An antibody at this site has to satisfy two kinds of chemistry side by side. The target, an NTF2 domain-containing protein from Mortierellaceae, presents a largely nonpolar patch of helix and strand next to a loop carrying both acidic and basic side chains. One offers surface to bury, while the other needs polar partners to replace the water it loses.

Target sequence: MLHAQIAAGFSQTYFDIVKNDSNPKDFTNFYRADSLLNVNAKPVAGVDNICKELAGVYSSMRLLNTVTLSQPSEKDILVVVAGRSEKISGDETLSVSHTFLLKSIDGTKDFYVLNHVMAYKDL

Starting antibody Fv: VH: EVKLLESGPGLVQPSQTLSLTCTVSGFSSFSTEVSWVRQPPGKGLEWIAAIILSVVKEYNSALKSRLSINRDTSKSQVFLKMNSLQTEDTAIYFCTRSGEGSVFGYWGPGTMVTVSS VL: DIQMTQSPPSLSASLGDKVTITCQASQDISKYLAWYQQKPGKAPRQLIRYASKLQLGTPSRFSGSGSGRDFSFSISNVASEDIASYYCLQYDDPYTFGAGTKLEIK

The two are predicted to dock like this:
């Protein structure tokens, strides 16, 4: 299953960065000008804005583990990641959900995150 | 700037294993794909193998049983191994990279591999 | 596997002619087709992706069209620098080059 292998590789690459780094520059290569992030109903557009928002969110918690699921849609891949994290400012454990739409560029195996929805319980 | 450079043994004997290295610079996205394409003298292009990330690998079905593609953990090199070489494996071997809306848009100069006793 | 039938295998043209090369896929590949030019002793150069999208630096006298199984590539106003071999590539699943077309100038 090529889409499942790509989703697993993407998730490993992406969340290794989350675990080891919170620098906004490390997320730049995942997003493009037409990408849209939504964090708990807060929309964020623009690569720099998205990367700054993600770095801020990821630095406020420590990722513990993830589970990755995927579905193909034509050449695109819908990736759902269920994660568990701990708040840095407290000992509270959180469930953090991610939905990524990996958009194929003209049907190639070159992808970027067109849509990213992140949800976790009230902070 | 994107640059690709192949290196290989030049001359090898039948039944031996071919080892090729592609040194790649200039990533555009997390999913940038590197492929190997060969061309026997006077003949057409044949796609051989591709790698995306470190773990997603695809092979030409006719050659799959003899091929292995891998990527260095440093992410600057891609390796191709081909077992059980025969004279018909004589070709120029290119590495090529997709990305920035291209399909095999960036190519190395190729390296000639001759399989001969 | 997806097979690509490219025609003709060779083609002779006069300067200023319009030439057309075709590729037919063994199954529907949507628009996932690219065209390449290869001059003797050189690596291939991508001219067109997605059946009809010109790559940056491709002269506008080159064009591509088609979808599904039937694809065409044309050169308007053929020039001496167009002497090369031309290849189609399907990239729907996984990759197959056409056999190539050698263009010569009379």
């Amino acid at each position: 299953m090529l889409h499942a292998q790509i989703a697993a590789g993407f998730s490993q690459t992406y969340f290794d960065i989350v675990k080891n780094d919170s620098n906004p520059k490390d997320f730049t290569n995942f997003y493009r000008a037409d990408s849209l992030l939504n964090v708990n109903a807060k929309p964020v557009a623009g690569v720099d804005n998205i990367c700054k928002e993600l770095a801020g969110v990821y630095s406020s918690m420590r990722l513990l583990n993830t589970v990755t699921l995927s579905q193909p849609s034509e050449k695109d891949i819908l990736v759902v990641v269920a994660g568990r994290s701990e708040k840095i400012s407290g000992d509270e454990t959180l469930s953090v959900s991610h939905t990524f739409l990996l958009k194929s560029i003209d049907g190639t195996k070159d992808f970027y995150v067109l849509n990213h929805v992140m949800a976790y319980k009230d902070l | 700037e994107v640059k690709l450079l192949e290196s290989g043994p030049g001359l090898v004997q039948p039944s031996q294993t071919l080892s090729l290295t592609c040194t790649v610079s200039g990533f555009s996205s997390f999913s940038t794909e590197v492929s190997w394409v060969r061309q026997p003298p006077g003949k057409g292009l044949e796609w051989i193998a591709a790698i995306i990330l470190s773990v997603v690998k695809e092979y030409n079905s006719a050659l799959k049983s003899r091929l292995s593609i891998n990527r260095d953990t440093s992410k600057s090199q891609v390796f191709l191994k081909m077992n059980s070489l025969q004279t018909e494996d004589t070709a120029i071997y290119f590495c090529t990279r997709s990305g920035e809306g291209s399909v095999f848009g960036y190519w190395g100069p190729g390296t000639m591999v001759t399989v001969s006793s | 596997d997806i097979q690509m039938t490219q025609s003709p295998p060779s083609l002779s043209a006069s300067l200023g002619d319009k030439v057309t090369i075709t590729c037919q896929a063994s199954q529907d590949i949507s628009k996932y087709l690219a065209w390449y030019q290869q001059k003797p002793g050189k690596a291939p150069r991508q001219l067109i992706r997605y059946a009809s999208k010109l790559q940056l630096g491709t002269p506008s006298r080159f064009s591509g069209s088609g979808s599904g199984r039937d694809f065409s590539f044309s050169i308007s106003n053929v020039a001496s620098e167009d002497i090369a071999s031309y290849y189609c590539l399907q990239y729907d699943d996984p990759y197959t080059f056409g056999a190539g077309t050698k263009l010569e100038i009379k």

All structures here are models, and every statement about binding is a prediction drawn from them, with nothing measured. Numbering runs sequentially along each chain, not by an antibody convention. Binder residues carry VH or VL, and residues without a prefix belong to the target.

At the start, CDR-H1 and CDR-H2 cover the nonpolar patch, while residues from both chains surround the loop from Asp106 to Asp110. Each variant is built on the working design, the best so far, and compared with it.

Once lysine is introduced in place of VL Tyr32, in CDR-L1, the predicted interaction weakens sharply. The tyrosine lies against Lys75, Asp106 and Gly107, whereas the variant has no reliable docked structure. Lysine might seem a partner for Asp106, but it gives up a broad ring and brings positive charge near Lys75, and either could be costly. Tyrosine stays.

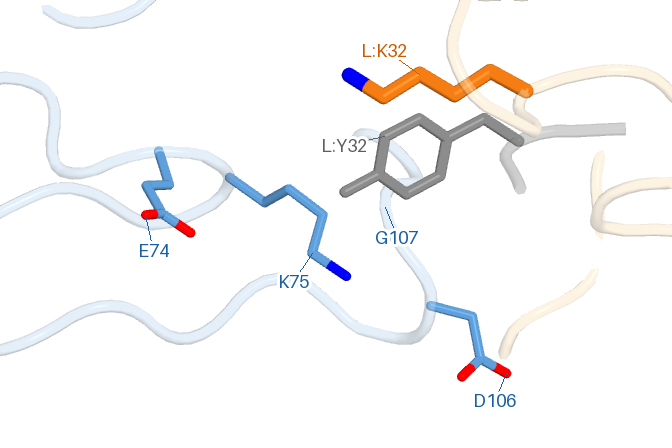
Lysine in place of VL Tyr32 near Glu74, Lys75, Asp106 and Gly107, with the old side chain gray, the new one orange and target residues blue. Here and below, any dashes link polar atoms that lie close in one sampled model; the text follows the consensus of the predictions, so the two can differ.

With alanine in place of VH Val103, in CDR-H3, the modelled interface is plausibly more stable. Valine packs against Thr108, which alanine only grazes, and VL Tyr95 gains a hydrogen bond to Lys109. The smaller side chain may let the target loop settle better between the chains. This variant becomes the working design.

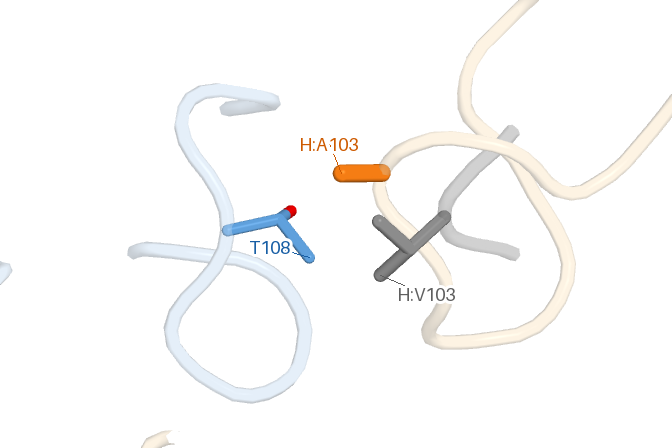
Alanine in place of VH Val103, shown with Thr108.

Glutamine in place of VH Leu53, in CDR-H2, gives the working design a large advantage in predicted binding. Leucine rests on the helix at Gly9, where the absence of a side chain leaves room for a nonpolar group. The variant cannot be placed with confidence, perhaps because an amide is poorly satisfied there. Leucine is kept.

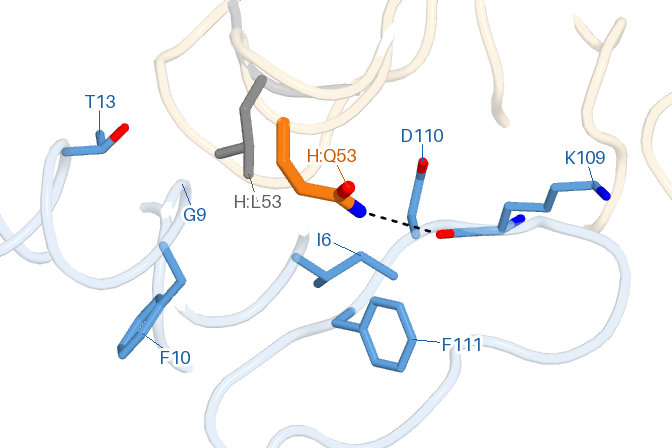
Glutamine in place of VH Leu53, with Ile6, Gly9, Phe10, Thr13, Lys109, Asp110 and Phe111.

Once threonine goes in place of VH Gly101 (CDR-H3) and proline in place of VL Asp92 (CDR-L3), the computed interaction weakens. Glycine and threonine both make only marginal contact with the target loop. Aspartate holds Lys75 through a salt bridge and a backbone hydrogen bond, while proline meets Lys109 instead. VH Glu33 gains a salt bridge to Lys109, but VL Tyr95 loses its hydrogen bond there and VH Glu58 leaves Leu2. The lost charge pair with Lys75 may matter, though the mutations cannot be judged separately. Neither is kept.

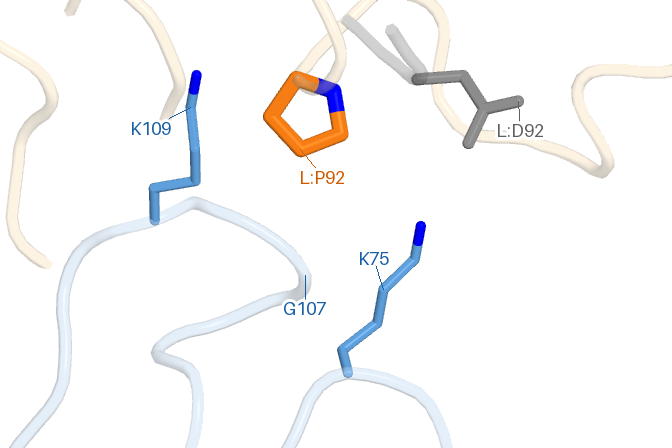
Proline in place of VL Asp92, with Lys75, Gly107 and Lys109, the old binder laid onto the new pose.

The predicted interface with glycine in place of VH Ser29, in CDR-H1, is about as stable as before. The serine's hydrogen bond to Asp110 disappears, and glycine merely brushes Asn29. The backbones of VH Glu100 and VH Gly101 now bond to Asp110, which may offset this and other losses, including the VL Tyr95 bond to Lys109. The working design is unchanged.

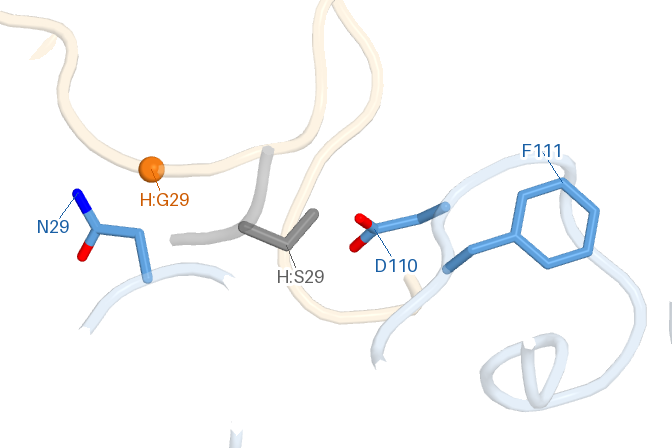
Glycine in place of VH Ser29, with Asn29, Asp110 and Phe111.

For histidine in place of VH Leu53, the predicted advantage goes to the working design. The ring still sits on Gly9, but VH Ser29 and VH Ser31 lose their hydrogen bonds to Asp110, while CDR-H3 gains backbone bonds to it and a salt bridge to Arg32. Taken with the glutamine result, this suggests that the helix face prefers an aliphatic side chain to a polar one. Leucine remains.

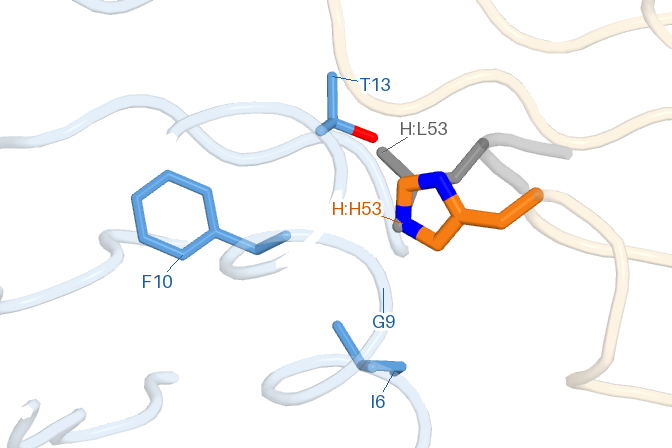
Histidine in place of VH Leu53, with Ile6, Gly9, Phe10 and Thr13.

Once glycine stands in place of VH Phe30 (CDR-H1) and asparagine in place of VL Tyr91 (CDR-L3), the modelled interaction weakens greatly. The phenylalanine nestles among the target's Phe10, Phe30, Leu102, Phe111 and Tyr112, with a backbone hydrogen bond to Asn29, and the tyrosine covers Gly107. No dependable pose emerges without them. Emptying the hydrophobic cluster is a likely cause, although this pair does not isolate it. Both mutations are dropped.

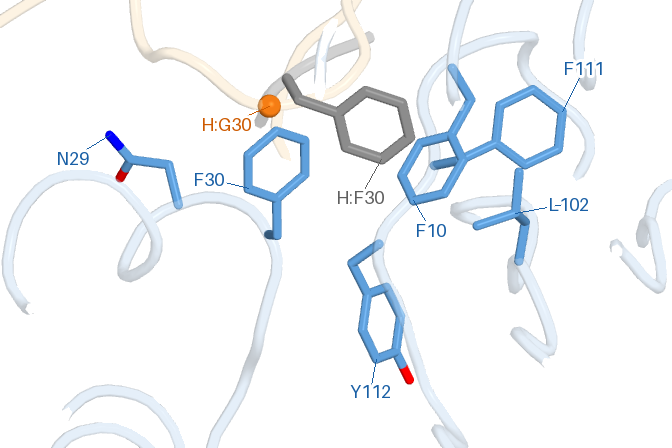
Glycine in place of VH Phe30, with the target's Phe10, Asn29, Phe30, Leu102, Phe111 and Tyr112.

With tryptophan in place of VL Tyr91, the computed interface is plausibly less stable. Either ring packs on Gly107, but the contacts elsewhere rearrange. VH Glu33 and VH Arg97 engage the target loop, while VH Ser29 and VH Ser31 release Asp110 and VL Tyr95 loses its bond to Lys109. The larger ring may displace the loop, and it is not adopted.

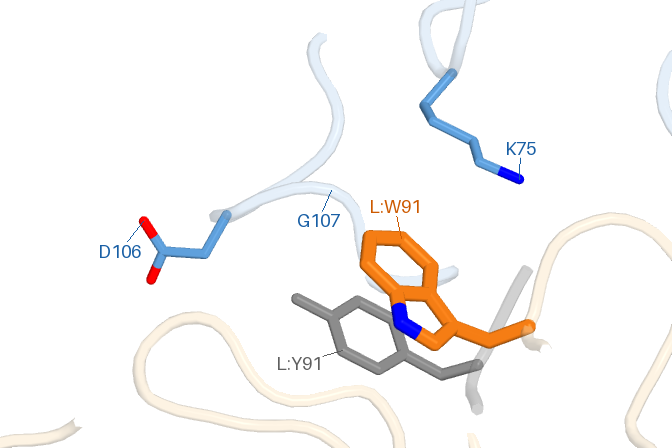
Tryptophan in place of VL Tyr91, with Lys75, Asp106 and Gly107.

Glutamine in place of VH Thr32, in CDR-H1, gives the variant the advantage in predicted binding. Threonine makes a backbone hydrogen bond to Asp110, whereas glutamine has no persistent contact, so the benefit appears indirect. VH Ser31 trades its bond to Asp110 and its packing on Phe111 for a bond to the Lys109 backbone, and the backbones of VH Glu100 and VH Gly101 take up Asp110. The mutation joins the working design.

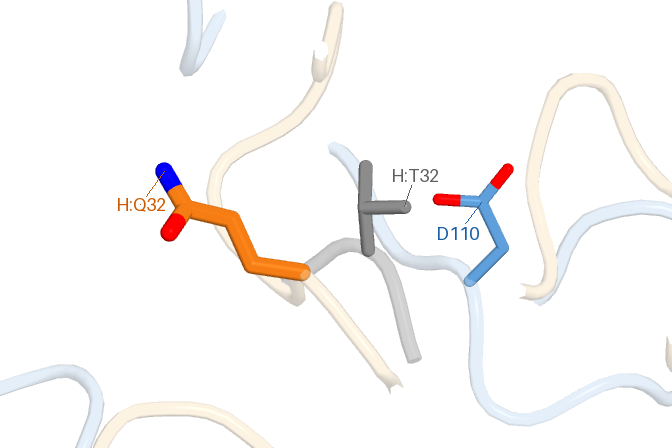
Glutamine in place of VH Thr32, shown with Asp110.

Once glutamate is put in place of VL Gln55, in CDR-L2, the predicted interaction persists essentially unaltered. Neither side chain stays in contact with the target, so the new charge has no direct partner there. A salt bridge from VH Glu100 to Arg32 and packing of VL Arg49 on Asp106 appear without evident benefit. Glutamine is retained.

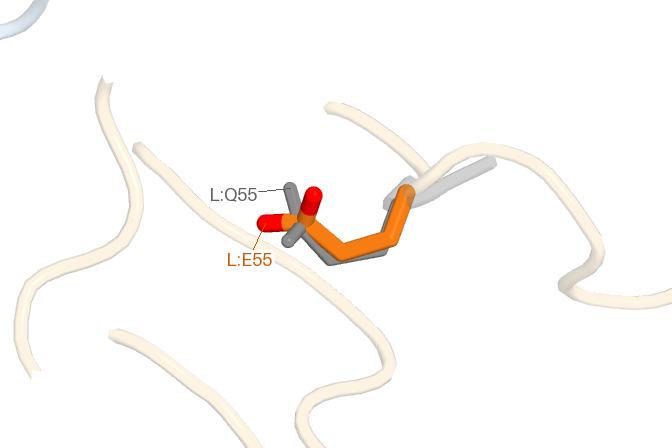
Glutamate in place of VL Gln55, with no target residue close enough to draw.

The modelled interface with leucine in place of VH Ser28 (CDR-H1) and tyrosine in place of VH Glu100 (CDR-H3) is plausibly less stable. Leucine gives up the serine's faint contact with Asn29, which VH Phe27 now packs against. Tyrosine preserves the backbone bond to Asp110 but removes an acid near Arg32, and VL Tyr95 loses its bond to Lys109. Which mutation is responsible is unclear, and both are set aside.

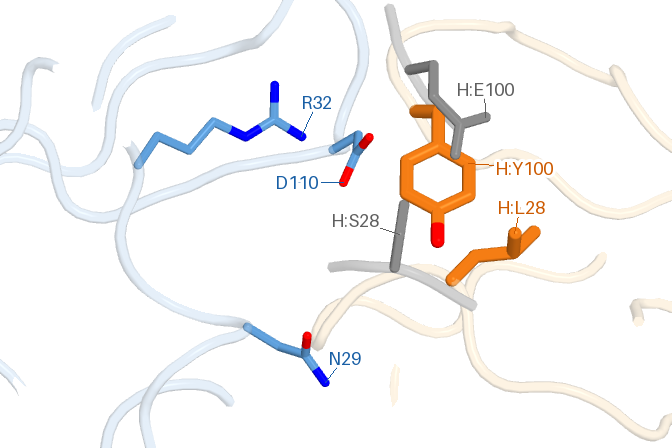
Tyrosine in place of VH Glu100 and leucine in place of VH Ser28, with Asn29, Arg32 and Asp110.

Glutamate in place of VH Ser54, in CDR-H2, roughly ties with the working design in predicted binding. Neither residue makes lasting contact with the target, which probably explains why the charge is tolerated. Neighbouring VH Leu53 adds packing on Ile6 to little effect, and serine stays.

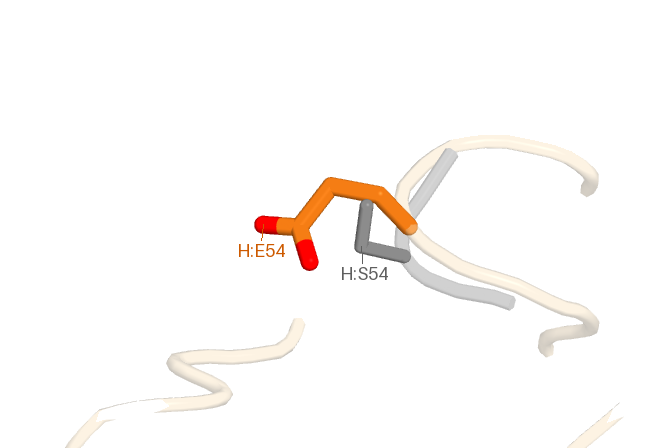
Glutamate in place of VH Ser54, with no target residue near enough to show.

Once serine is introduced in place of VL Pro94, in CDR-L3, the computed interaction holds about level. Both residues only skim Lys109. VH Ser31 gains packing on Asp110, while hydrogen bonds from VH Gly101 to Asp110 and from VL Tyr91 to the Asp106 backbone lapse. The proline seems dispensable, but the mutation is not carried forward.

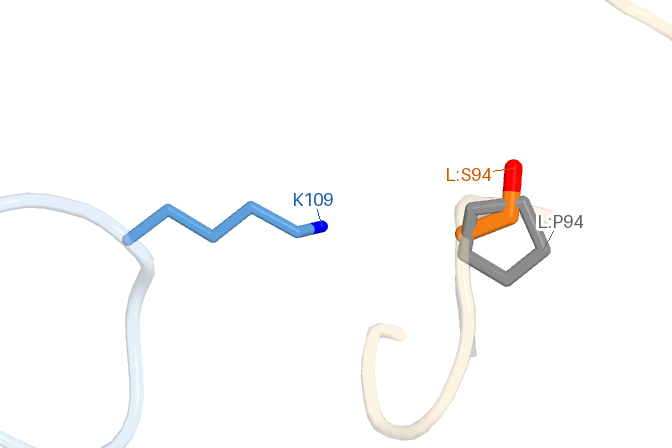
Serine in place of VL Pro94, shown with Lys109.

With glutamine in place of VL Asp92 and histidine in place of VL Tyr95, both in CDR-L3, the predicted interface is much less stable. Glutamine still hydrogen-bonds to Lys75 but cannot form the salt bridge, and the shorter histidine loses the tyrosine's bond to Lys109. VH Glu58 also gives up Leu2 and packs on Lys109. Loosening the hold on both lysines could explain the decline, though each mutation's share is unknown. The pair is discarded.

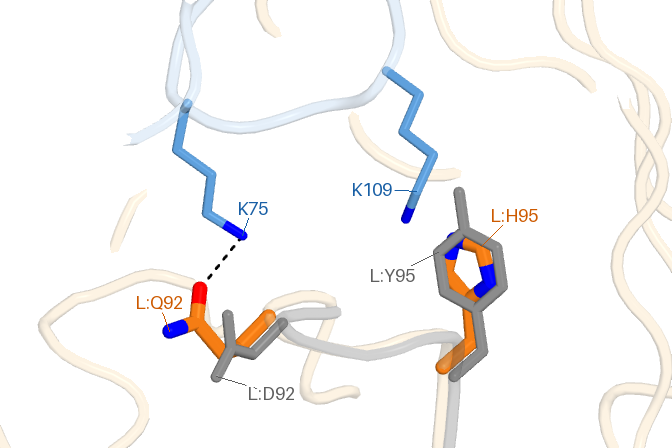
Glutamine in place of VL Asp92 and histidine in place of VL Tyr95, with Lys75 and Lys109.

Threonine in place of VH Val55 (CDR-H2), together with histidine in place of VL Tyr91, gives the variant the advantage in predicted binding. Threonine drops the valine's slight contact with Gly9. Tyrosine bonds to the Asp106 backbone and packs on Gly107 and Thr108, all of which histidine only brushes, while VH Leu53 gains packing on Ile6. The contacts do not readily explain the improvement. A smaller ring might ease crowding, consistent with the tryptophan result, but neither mutation can be credited alone. Both enter the working design.

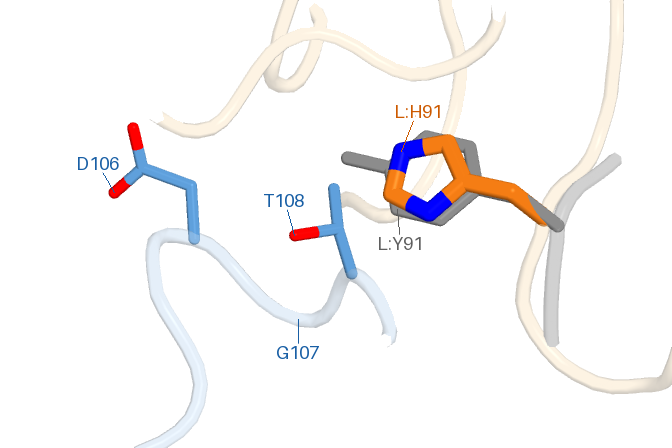
Histidine in place of VL Tyr91, with Asp106, Gly107 and Thr108.

Once tyrosine is introduced in place of VH Ser31, in CDR-H1, the modelled interaction weakens severely. Serine hydrogen-bonds to the backbones of Lys109 and Phe111. Tyrosine instead bonds to the Ile6 backbone and packs on Ile6 and Phe111, while VH Leu53 loses Ile6 and Phe10 and VH Phe30 loses Leu102. The ring appears to crowd out its neighbours, so serine is kept.

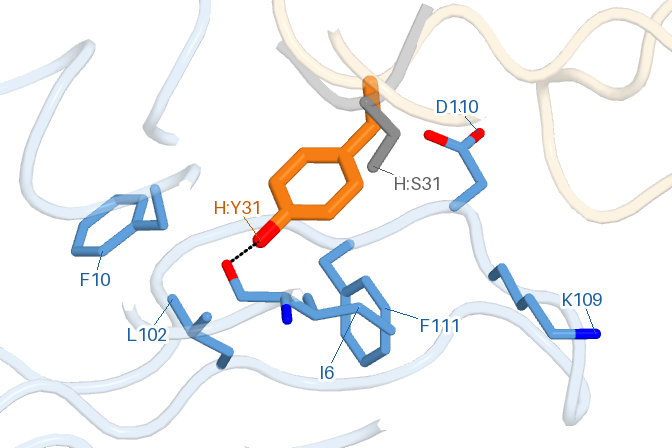
Tyrosine in place of VH Ser31, with Ile6, Phe10, Leu102, Lys109, Asp110 and Phe111.

The best design overall carries VH Gln32, VH Thr55, VH Ala103 and VL His91. Its interface is confidently modelled, and it is predicted to bind far better than the starting antibody.

Final design: VH: EVKLLESGPGLVQPSQTLSLTCTVSGFSSFSQEVSWVRQPPGKGLEWIAAIILSTVKEYNSALKSRLSINRDTSKSQVFLKMNSLQTEDTAIYFCTRSGEGSAFGYWGPGTMVTVSS VL: DIQMTQSPPSLSASLGDKVTITCQASQDISKYLAWYQQKPGKAPRQLIRYASKLQLGTPSRFSGSGSGRDFSFSISNVASEDIASYYCLQHDDPYTFGAGTKLEIK

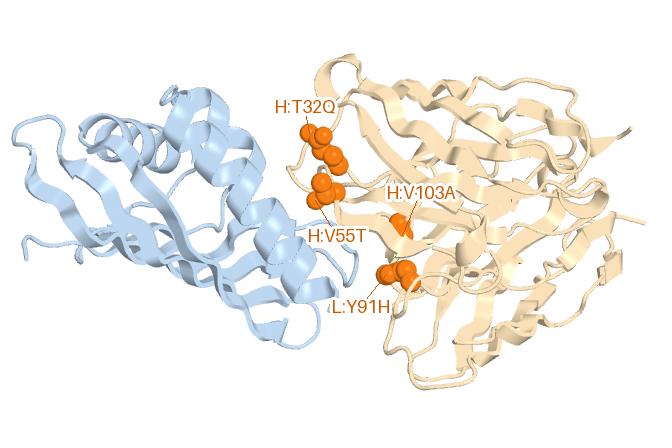
The whole final complex, with the target pale blue, the binder pale orange and side chains that differ from the start as orange spheres.

On the nonpolar patch, the predictions favor an aliphatic side chain at VH Leu53, over Ile6, Gly9 and Phe10, and a small hydrogen-bonding one at VH Ser31. They are also consistent with keeping the ring of VH Phe30 in the hydrophobic cluster. Along the target's loops, they favor the aromatic VL Tyr32 and designs that retain partners for the lysines: acidic VL Asp92 for Lys75, and VL Tyr95 alongside VH Glu58 for Lys109. Basic VL Arg49 and VL Lys53 pair with Asp106, though neither is varied, and Asp110 is held by VH Ser29 and the CDR-H3 backbone.

The predicted gains come with mutations that reduce their own direct contact, including a smaller side chain at VH position 103 beside Thr108, so the target loop seems to want room as well as partners. The models argue against polar replacements for VH Leu53, lysine in place of VL Tyr32, and extra bulk at VH position 31 or VL position 91, and they find no benefit in adding acids where the binder does not reach the target.